# Design review: a nanobody against a Corynebacterium DUF2190 protein

The nanobody covers a patch of strands and loops on a DUF2190 domain-containing protein from Corynebacterium. The surface combines aliphatic side chains, a tyrosine and an arginine with loops rich in alanine and threonine.

Target sequence: MSAINIVTERGPRTFKAVKDIKGGQIVMAGDGGVEPATADAEKVIGVAITDGGPQTAPEDNNLVVQKPEHVAVAYSGMEVYLETTAQLTFGDKVGADAEGKAKAYSAGSVVGVVTDQAPSATRALVRLD

Starting nanobody: QVQLVESGGGLVQAGGSLRLSCAASGFTESYDDDAWYRQAPGKEREWVAAISRDGDTIRYADSVKGRFTISRDNAKNTVYLQMNSLKPEDTAVYYCNVTKLLSPFHEEHYWGQGTQVTVSA

Structure prediction before any mutation:
Amino acid sequence: MSAINIVTERGPRTFKAVKDIKGGQIVMAGDGGVEPATADAEKVIGVAITDGGPQTAPEDNNLVVQKPEHVAVAYSGMEVYLETTAQLTFGDKVGADAEGKAKAYSAGSVVGVVTDQAPSATRALVRLD
Amino acid sequence: QVQLVESGGGLVQAGGSLRLSCAASGFTESYDDDAWYRQAPGKEREWVAAISRDGDTIRYADSVKGRFTISRDNAKNTVYLQMNSLKPEDTAVYYCNVTKLLSPFHEEHYWGQGTQVTVSA
């Protein structure tokens, strides 16, 4: 199939992390970047695949290794493993839950659909919307 | 080499108890979660209980809530399944499983050999 002008070749895109983010969290739009999604978040951007967060000043004589200020975010069409707050099954629609975790869809953005036919008890493979 | 060794299966009367153990060895890196699955004859393997390595997340299938308890002993790298109030429908081969998330795109599973649990009426 000849390529239509694809803006993103199915690779992640980077966004500024306006709060601390761990890879694997669903992220939502924040003020000037992305932050971990909350339950039923309405502005889901995708799923962070790297850690990131705002820079902090070093405290006293401790060395502090800062996270990158930007995170790579997987988005629609990508499949990623998400930590779940309850067991999900193949074909379930997925919504955001607290701390950027996944649950069965109830409100807000549809994050994706479970595509793992035998998900683990604590994670599920989700094709992102 | 990675090994998961289950033990504690057997024959028990309905209403009885068993404690399954799964000893993990040969991991050069940490893994994320321990779980118990079971498979009855002619059925698909089903999840029973899970515990995260740090103990913060514990989950049970509805069919076993209140009867089964998952726990782990980090010093022995062993996970347990205490099964109380056993019913004939709990009859199955029980498998220990550990998972490791290799990347947000790839999860790996390791399985034990299974241990038979038979609950007679």

All structures and binding verdicts here come from computation rather than experiment. Numbering is sequential along each chain, not by an antibody scheme. Each step makes substitutions in the best design so far, called the template.

At the start, binder Asp32, Asp33 and Glu107 form salt bridges with target Arg123. In the binder's CDR3 loop, Pro104 and Phe105 rest against target Ile49.

## Step 1: R53L and T57L

The R53L/T57L variant is predicted to bind better than the starting design. Both positions lie in CDR2. Binder Thr57 only grazes target Thr122, whereas Leu57 packs against it, plausibly because the longer nonpolar side chain reaches the threonine's methyl group. Binder position 53 makes no stable contact as either residue. The contacts point to Leu57, though the substitutions are not tested separately. Both carry forward.

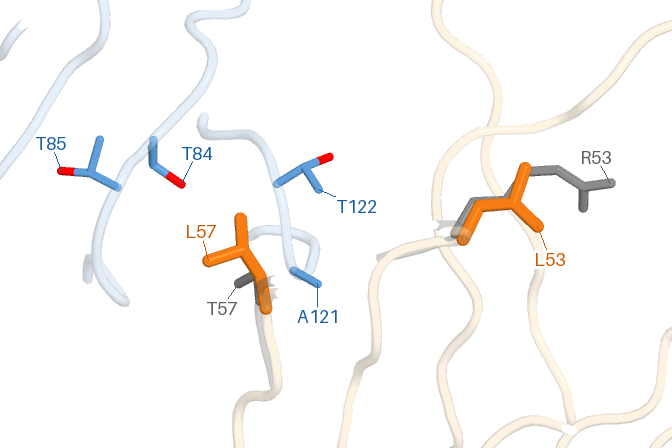
T57L and R53L near target Thr84, Thr85, Ala121 and Thr122, with the old binder overlaid on the new pose, old side chains gray, new ones orange and target residues blue. These views use one predicted model apiece and draw its polar contacts as dashes; the text follows the consensus of the predictions, so the two can differ.

## Step 2: R59F, P104F and F105V

The R59F/P104F/F105V form performs far worse than the template in the prediction, and it cannot be placed reliably. In the template, binder Arg59 hydrogen-bonds to the backbone of target Ala121, while binder Pro104 and Phe105 together cover target Ile49 and Val80. Phenylalanine cannot replace that hydrogen bond, and losing proline may loosen CDR3. The template stays.

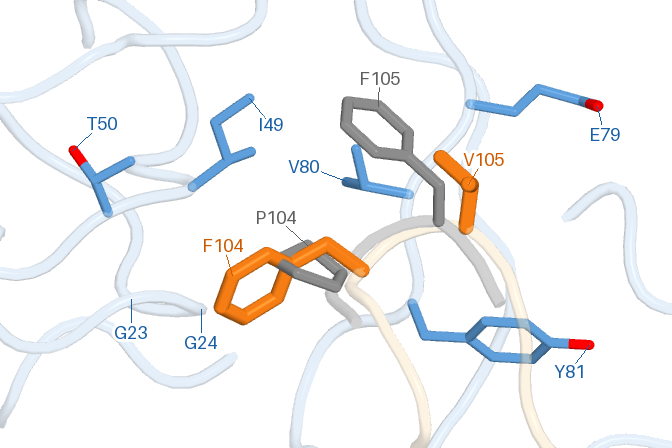
P104F and F105V near target Ile49, Val80 and Tyr81.

## Step 3: I51K, F105P and E107I

With I51K, F105P and E107I in place, predicted binding falls sharply. No dependable pose emerges. The substitutions remove binder Phe105's ring from target Ile49 and Val80, and the charge that pairs binder Glu107 with target Arg123. Binder Ile51 hardly reaches the target, but lysine there might disturb the nanobody's own packing. None is kept.

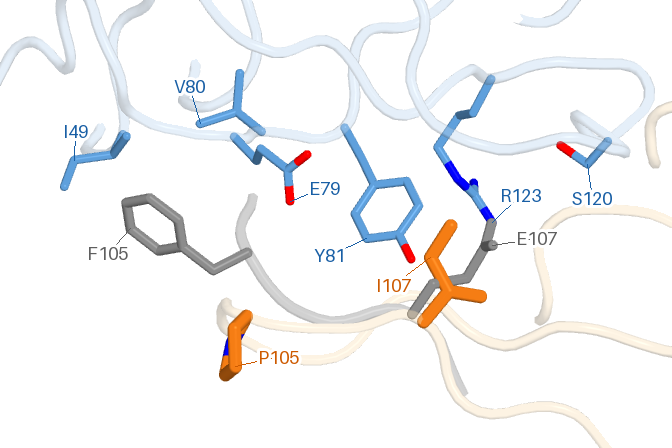
E107I and F105P, overlaid on the template's pose, near target Ile49, Val80, Tyr81 and Arg123.

## Step 4: D33G, R59G and P104S

The model says D33G, R59G and P104S greatly weaken the interface, leaving no credible complex. In the template, binder Asp33 in CDR1 hydrogen-bonds to target Ser120 and Thr122, and binder Arg59 lies against target Ala86, Gln87 and Ala121. Glycines erase those side chains, while serine probably suits target Ile49 less than proline does. The template is unchanged.

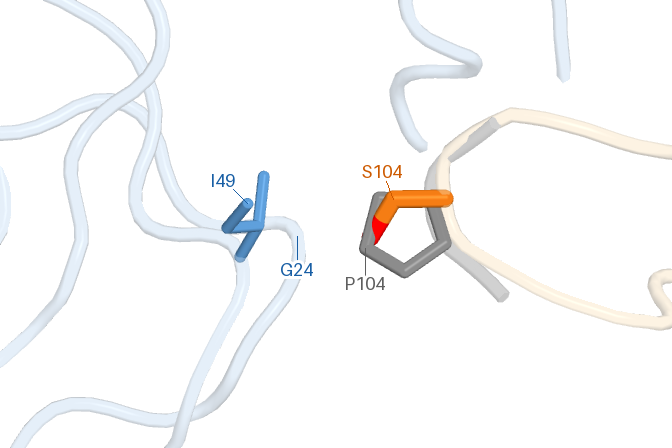
P104S beside target Gly24 and Ile49.

## Step 5: F105L and E107K

As modelled, the F105L/E107K variant looks like a worse binder than the template. Binder Leu105 keeps the packing against target Ile49 and Val80. Binder Lys107 still meets target Tyr81, but the salt bridge to target Arg123 is gone. That arginine also loses its packing with binder Asp32 and its hydrogen bond with binder Thr99. Repulsion between lysine and arginine may contribute. Neither substitution is kept.

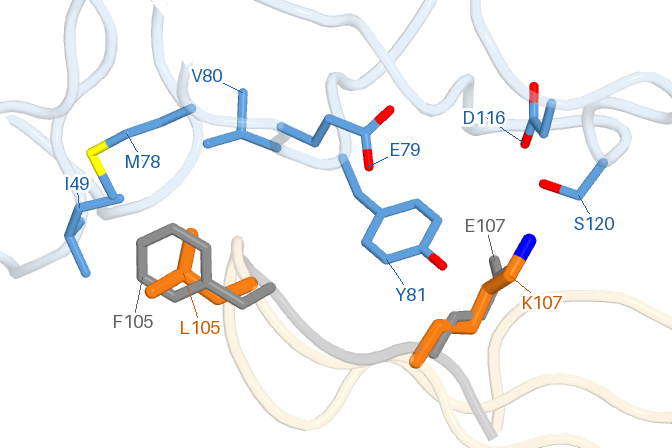
F105L and E107K near target Ile49, Val80, Tyr81 and Asp116.

## Step 6: L57T, T99I and F105L

The L57T/T99I/F105L variant is expected to bind far worse than the template. Restored to threonine, binder position 57 leaves target Thr122. Binder Ile99 lacks the hydroxyl that bonds to target Arg123, while Leu105 retains the same partners as phenylalanine. Binder Asp32 also loses its salt bridge, suggesting that the disturbance spreads beyond the substituted sites. The set is dropped.

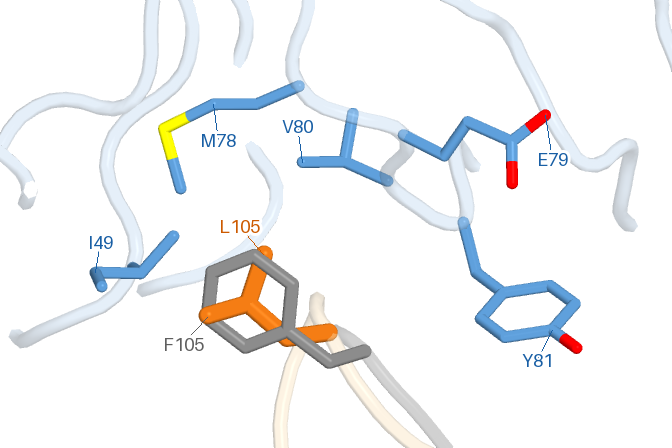
F105L near target Ile49, Met78 and Val80.

## Step 7: K100I, H106E and E107K

Against the target, the K100I/H106E/E107K form is computed to perform far worse than the template. Its placement is uncertain. Binder Lys100 and His106 only brush the target in the template, whereas Glu107 pairs with target Arg123. Reversing that charge is again a suspect, although the other CDR3 substitutions could also reshape the loop. The template stands.

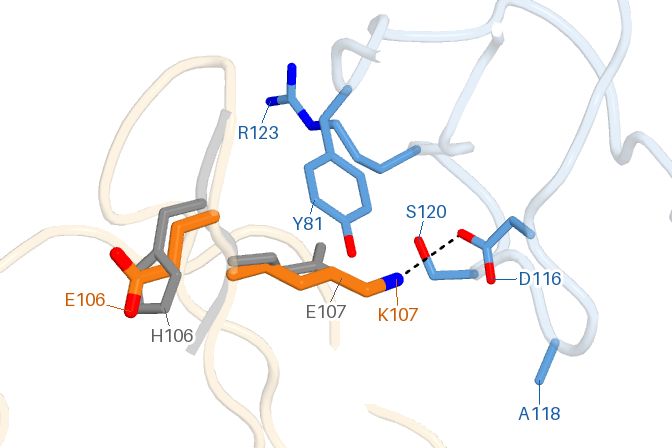
E107K and H106E near target Tyr81, Asp116 and Arg123.

## Step 8: L57N, T99G and H109E

With L57N, T99G and H109E, modelled binding drops steeply, and no reliable complex results. Asparagine puts a polar group where binder Leu57 meets target Thr122. Glycine removes binder Thr99's hydroxyl beside target Arg123 and may make CDR3 more flexible. Binder His109 has no lasting contact to lose. All three are discarded.

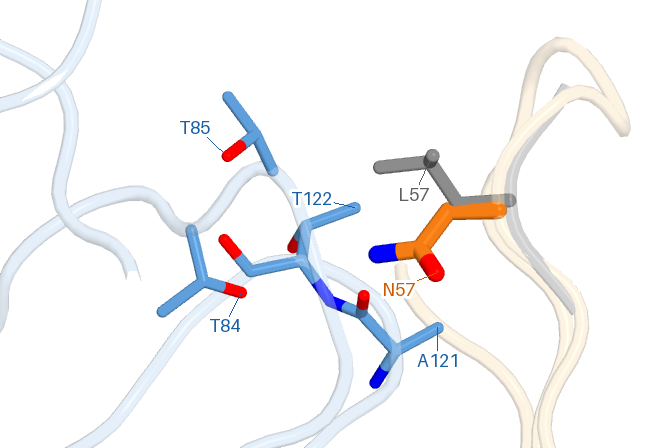
L57N, overlaid on the template's pose, near target Thr84, Thr85, Ala121 and Thr122.

## Step 9: I51V, L57F and P104E

According to the model, I51V, L57F and P104E severely weaken the interface. The pose is unresolved. Glutamate would put a charge where binder Pro104 meets nonpolar target Ile49, and phenylalanine may be too bulky beside target Thr122. I51V trims a side chain with only marginal target contact. Nothing carries forward.

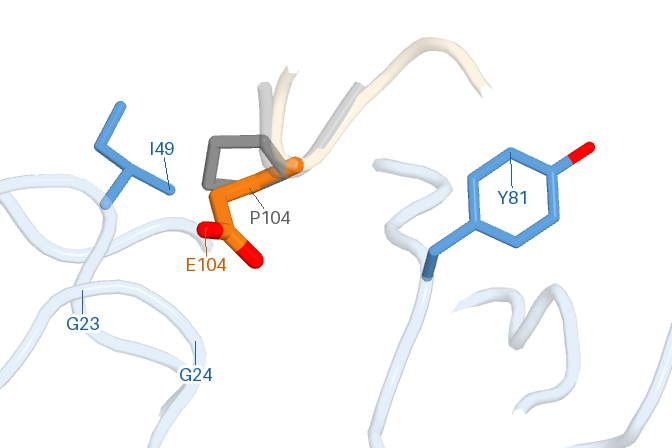
P104E near target Gly23, Gly24, Ile49 and Tyr81.

## Step 10: D33E, I51L and E107T

The D33E/I51L/E107T variant looks like a worse binder than the template in the prediction. Binder Glu33 still hydrogen-bonds to target Ser120 and Thr122, while binder Leu51 makes no consistent contact. Binder Thr107 trades the salt bridge for hydrogen bonds to target Tyr81 and Asp116. The pose shifts, separating binder Asp32 from target Arg123 and binder Tyr37 from target Ala118. These losses may outweigh the new contacts, and the template stays.

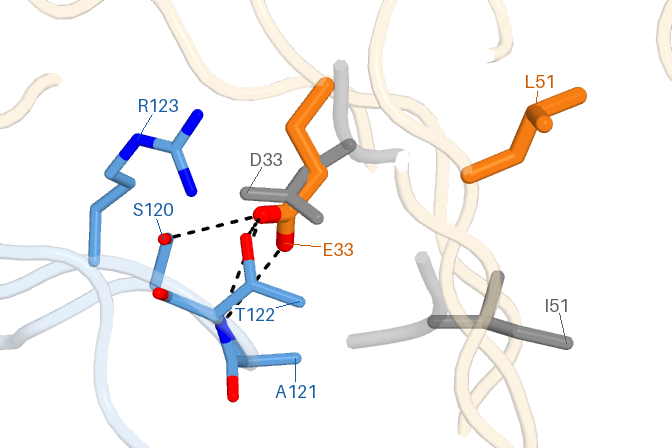
D33E and I51L near target Ser120, Ala121, Thr122 and Arg123.

## Step 11: D32E, S52Y and P104F

The D32E/S52Y/P104F variant is predicted to bind far worse than the template, with no trustworthy placement. D32E keeps the charge facing target Arg123 but lengthens its reach. Tyrosine may crowd target Ala121 and Thr122, which binder Ser52 just skims. Replacing binder Pro104 may disturb its backbone hydrogen bond with target Tyr81. None is retained.

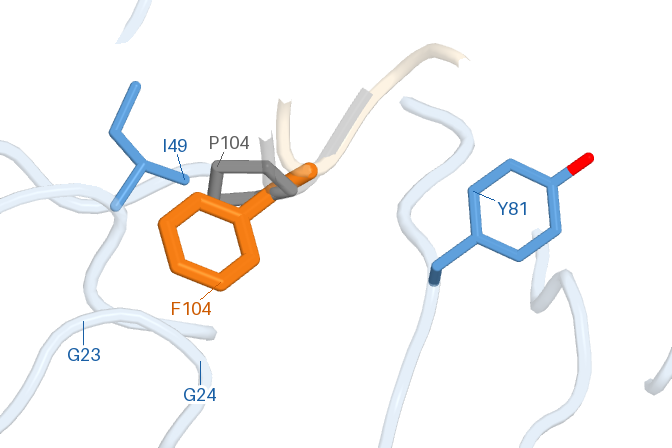
P104F near target Gly23, Gly24, Ile49 and Tyr81.

## Step 12: D33E, A50L and S52Y

In the model, the D33E/A50L/S52Y form performs far worse than the template and finds no convincing pose. Binder Asp33, Ala50 and Ser52 all face the target loop from Ser120 to Thr122. Enlarging them together probably leaves that loop too little room. The template is unchanged.

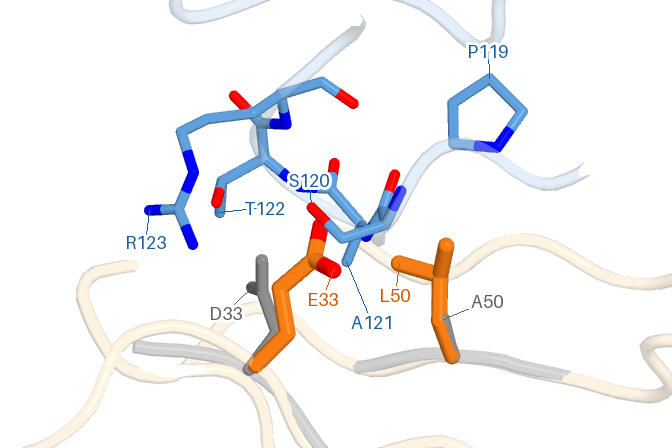
D33E and A50L, overlaid on the template's pose, beside target Pro119 through Arg123.

## Step 13: D34E, K100R and L101F

With D34E, K100R and L101F in place, predicted binding rises. In CDR3, Phe101 keeps leucine's contacts with target Tyr81 and Arg123 and adds target Ser120. An aromatic ring plausibly offers tyrosine and arginine a broader packing surface. Binder Glu34 and Arg100 make no stable contact but could act indirectly.

Binder Leu57 also gains target Thr85, and binder Pro104 gains target Val80. The improvement comes even though target Arg123 loses its salt bridge with binder Glu107 and its hydrogen bond with binder Thr99. All three substitutions enter the template.

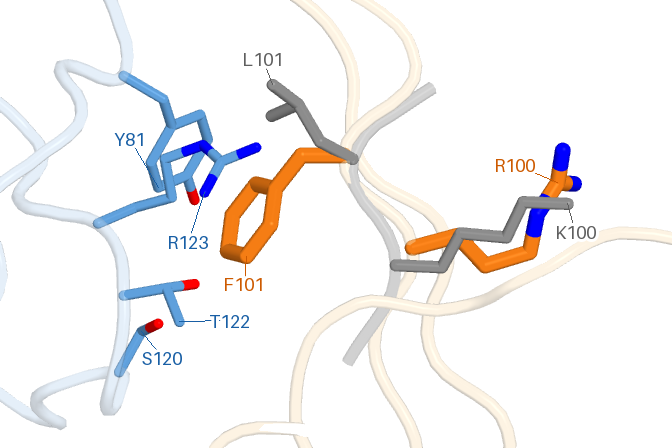
L101F and K100R near target Tyr81, Ser120, Thr122 and Arg123.

## Step 14: D33Y and P104H

The model says D33Y and P104H greatly weaken the new template's interface, leaving the pose in doubt. Tyrosine is unlikely to reproduce binder Asp33's compact hydrogen-bond network with target Ser120, Ala121 and Thr122. Histidine is larger and more polar than binder Pro104, which nestles against target Gly24, Ile49 and Val80. Both are dropped.

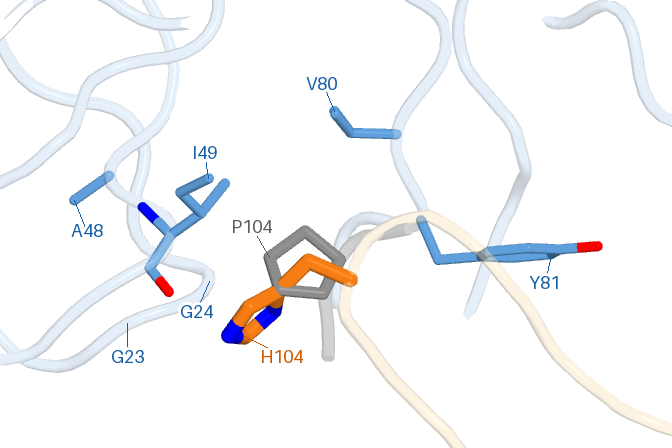
P104H near target Gly24, Ile49, Val80 and Tyr81.

## Step 15: D56K and F105I

The D56K/F105I variant looks neither better nor worse than the template in predicted binding. Binder Ile105 keeps target Ile49 and Val80 but loses phenylalanine's contact with target Met78, suggesting that nonpolar bulk matters more here than aromaticity. Binder position 56 in CDR2 has no persistent contact with either charge. The template stays.

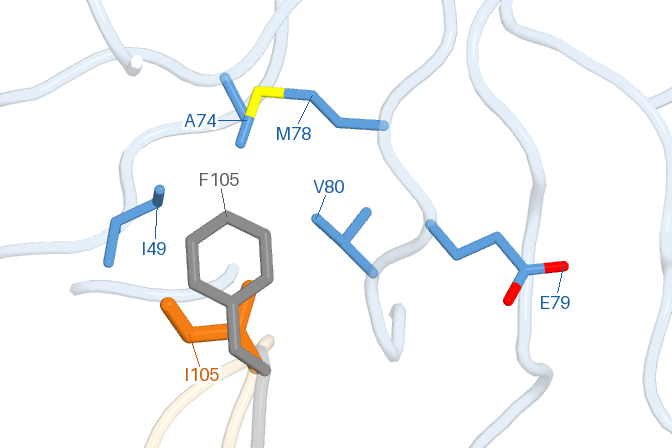
F105I near target Ile49, Met78 and Val80.

## The resulting design

The best design comes from step 13 and carries D34E, R53L, T57L, K100R and L101F. It is predicted to bind far better than the start, with moderate confidence in the modelled interface.

Final nanobody: QVQLVESGGGLVQAGGSLRLSCAASGFTESYDDEAWYRQAPGKEREWVAAISLDGDLIRYADSVKGRFTISRDNAKNTVYLQMNSLKPEDTAVYYCNVTRFLSPFHEEHYWGQGTQVTVSA

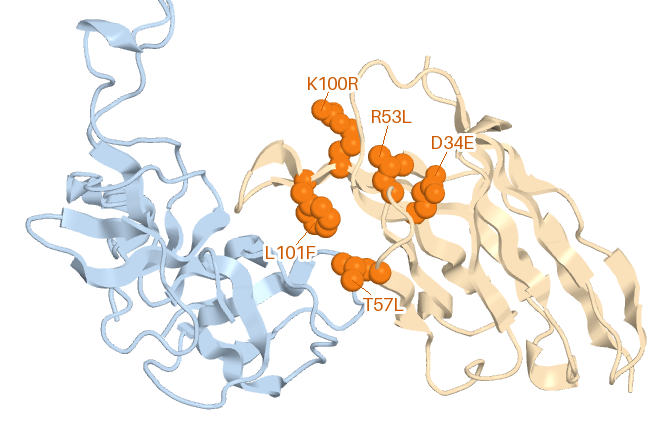
The whole final complex, with the target pale blue, the binder pale orange and side chains that differ from the start as orange spheres.

## What this target wants

The predictions favor a nonpolar CDR3 surface: Phe101 against target Tyr81 and Arg123, Pro104 bonded backbone to backbone with target Tyr81, and phenylalanine or isoleucine at 105 over target Ile49 and Val80. Every variant replacing Pro104 fares far worse, though always alongside other substitutions.

They also favor short acids in CDR1, with Asp32 pairing with target Arg123 and Asp33 holding the target's Ser120 to Thr122 loop. In CDR2, Leu57 supplies nonpolar packing and Arg59 bonds to the target backbone, while framework Tyr37 and Trp47 cover target Ala118.

The predictions discourage enlarging binder positions 33, 50 and 52, putting small polar residues at 57, and replacing Thr99 or Glu107, although the bonds from those two to target Arg123 appear dispensable. Because every step combines substitutions, each of these preferences remains an inference.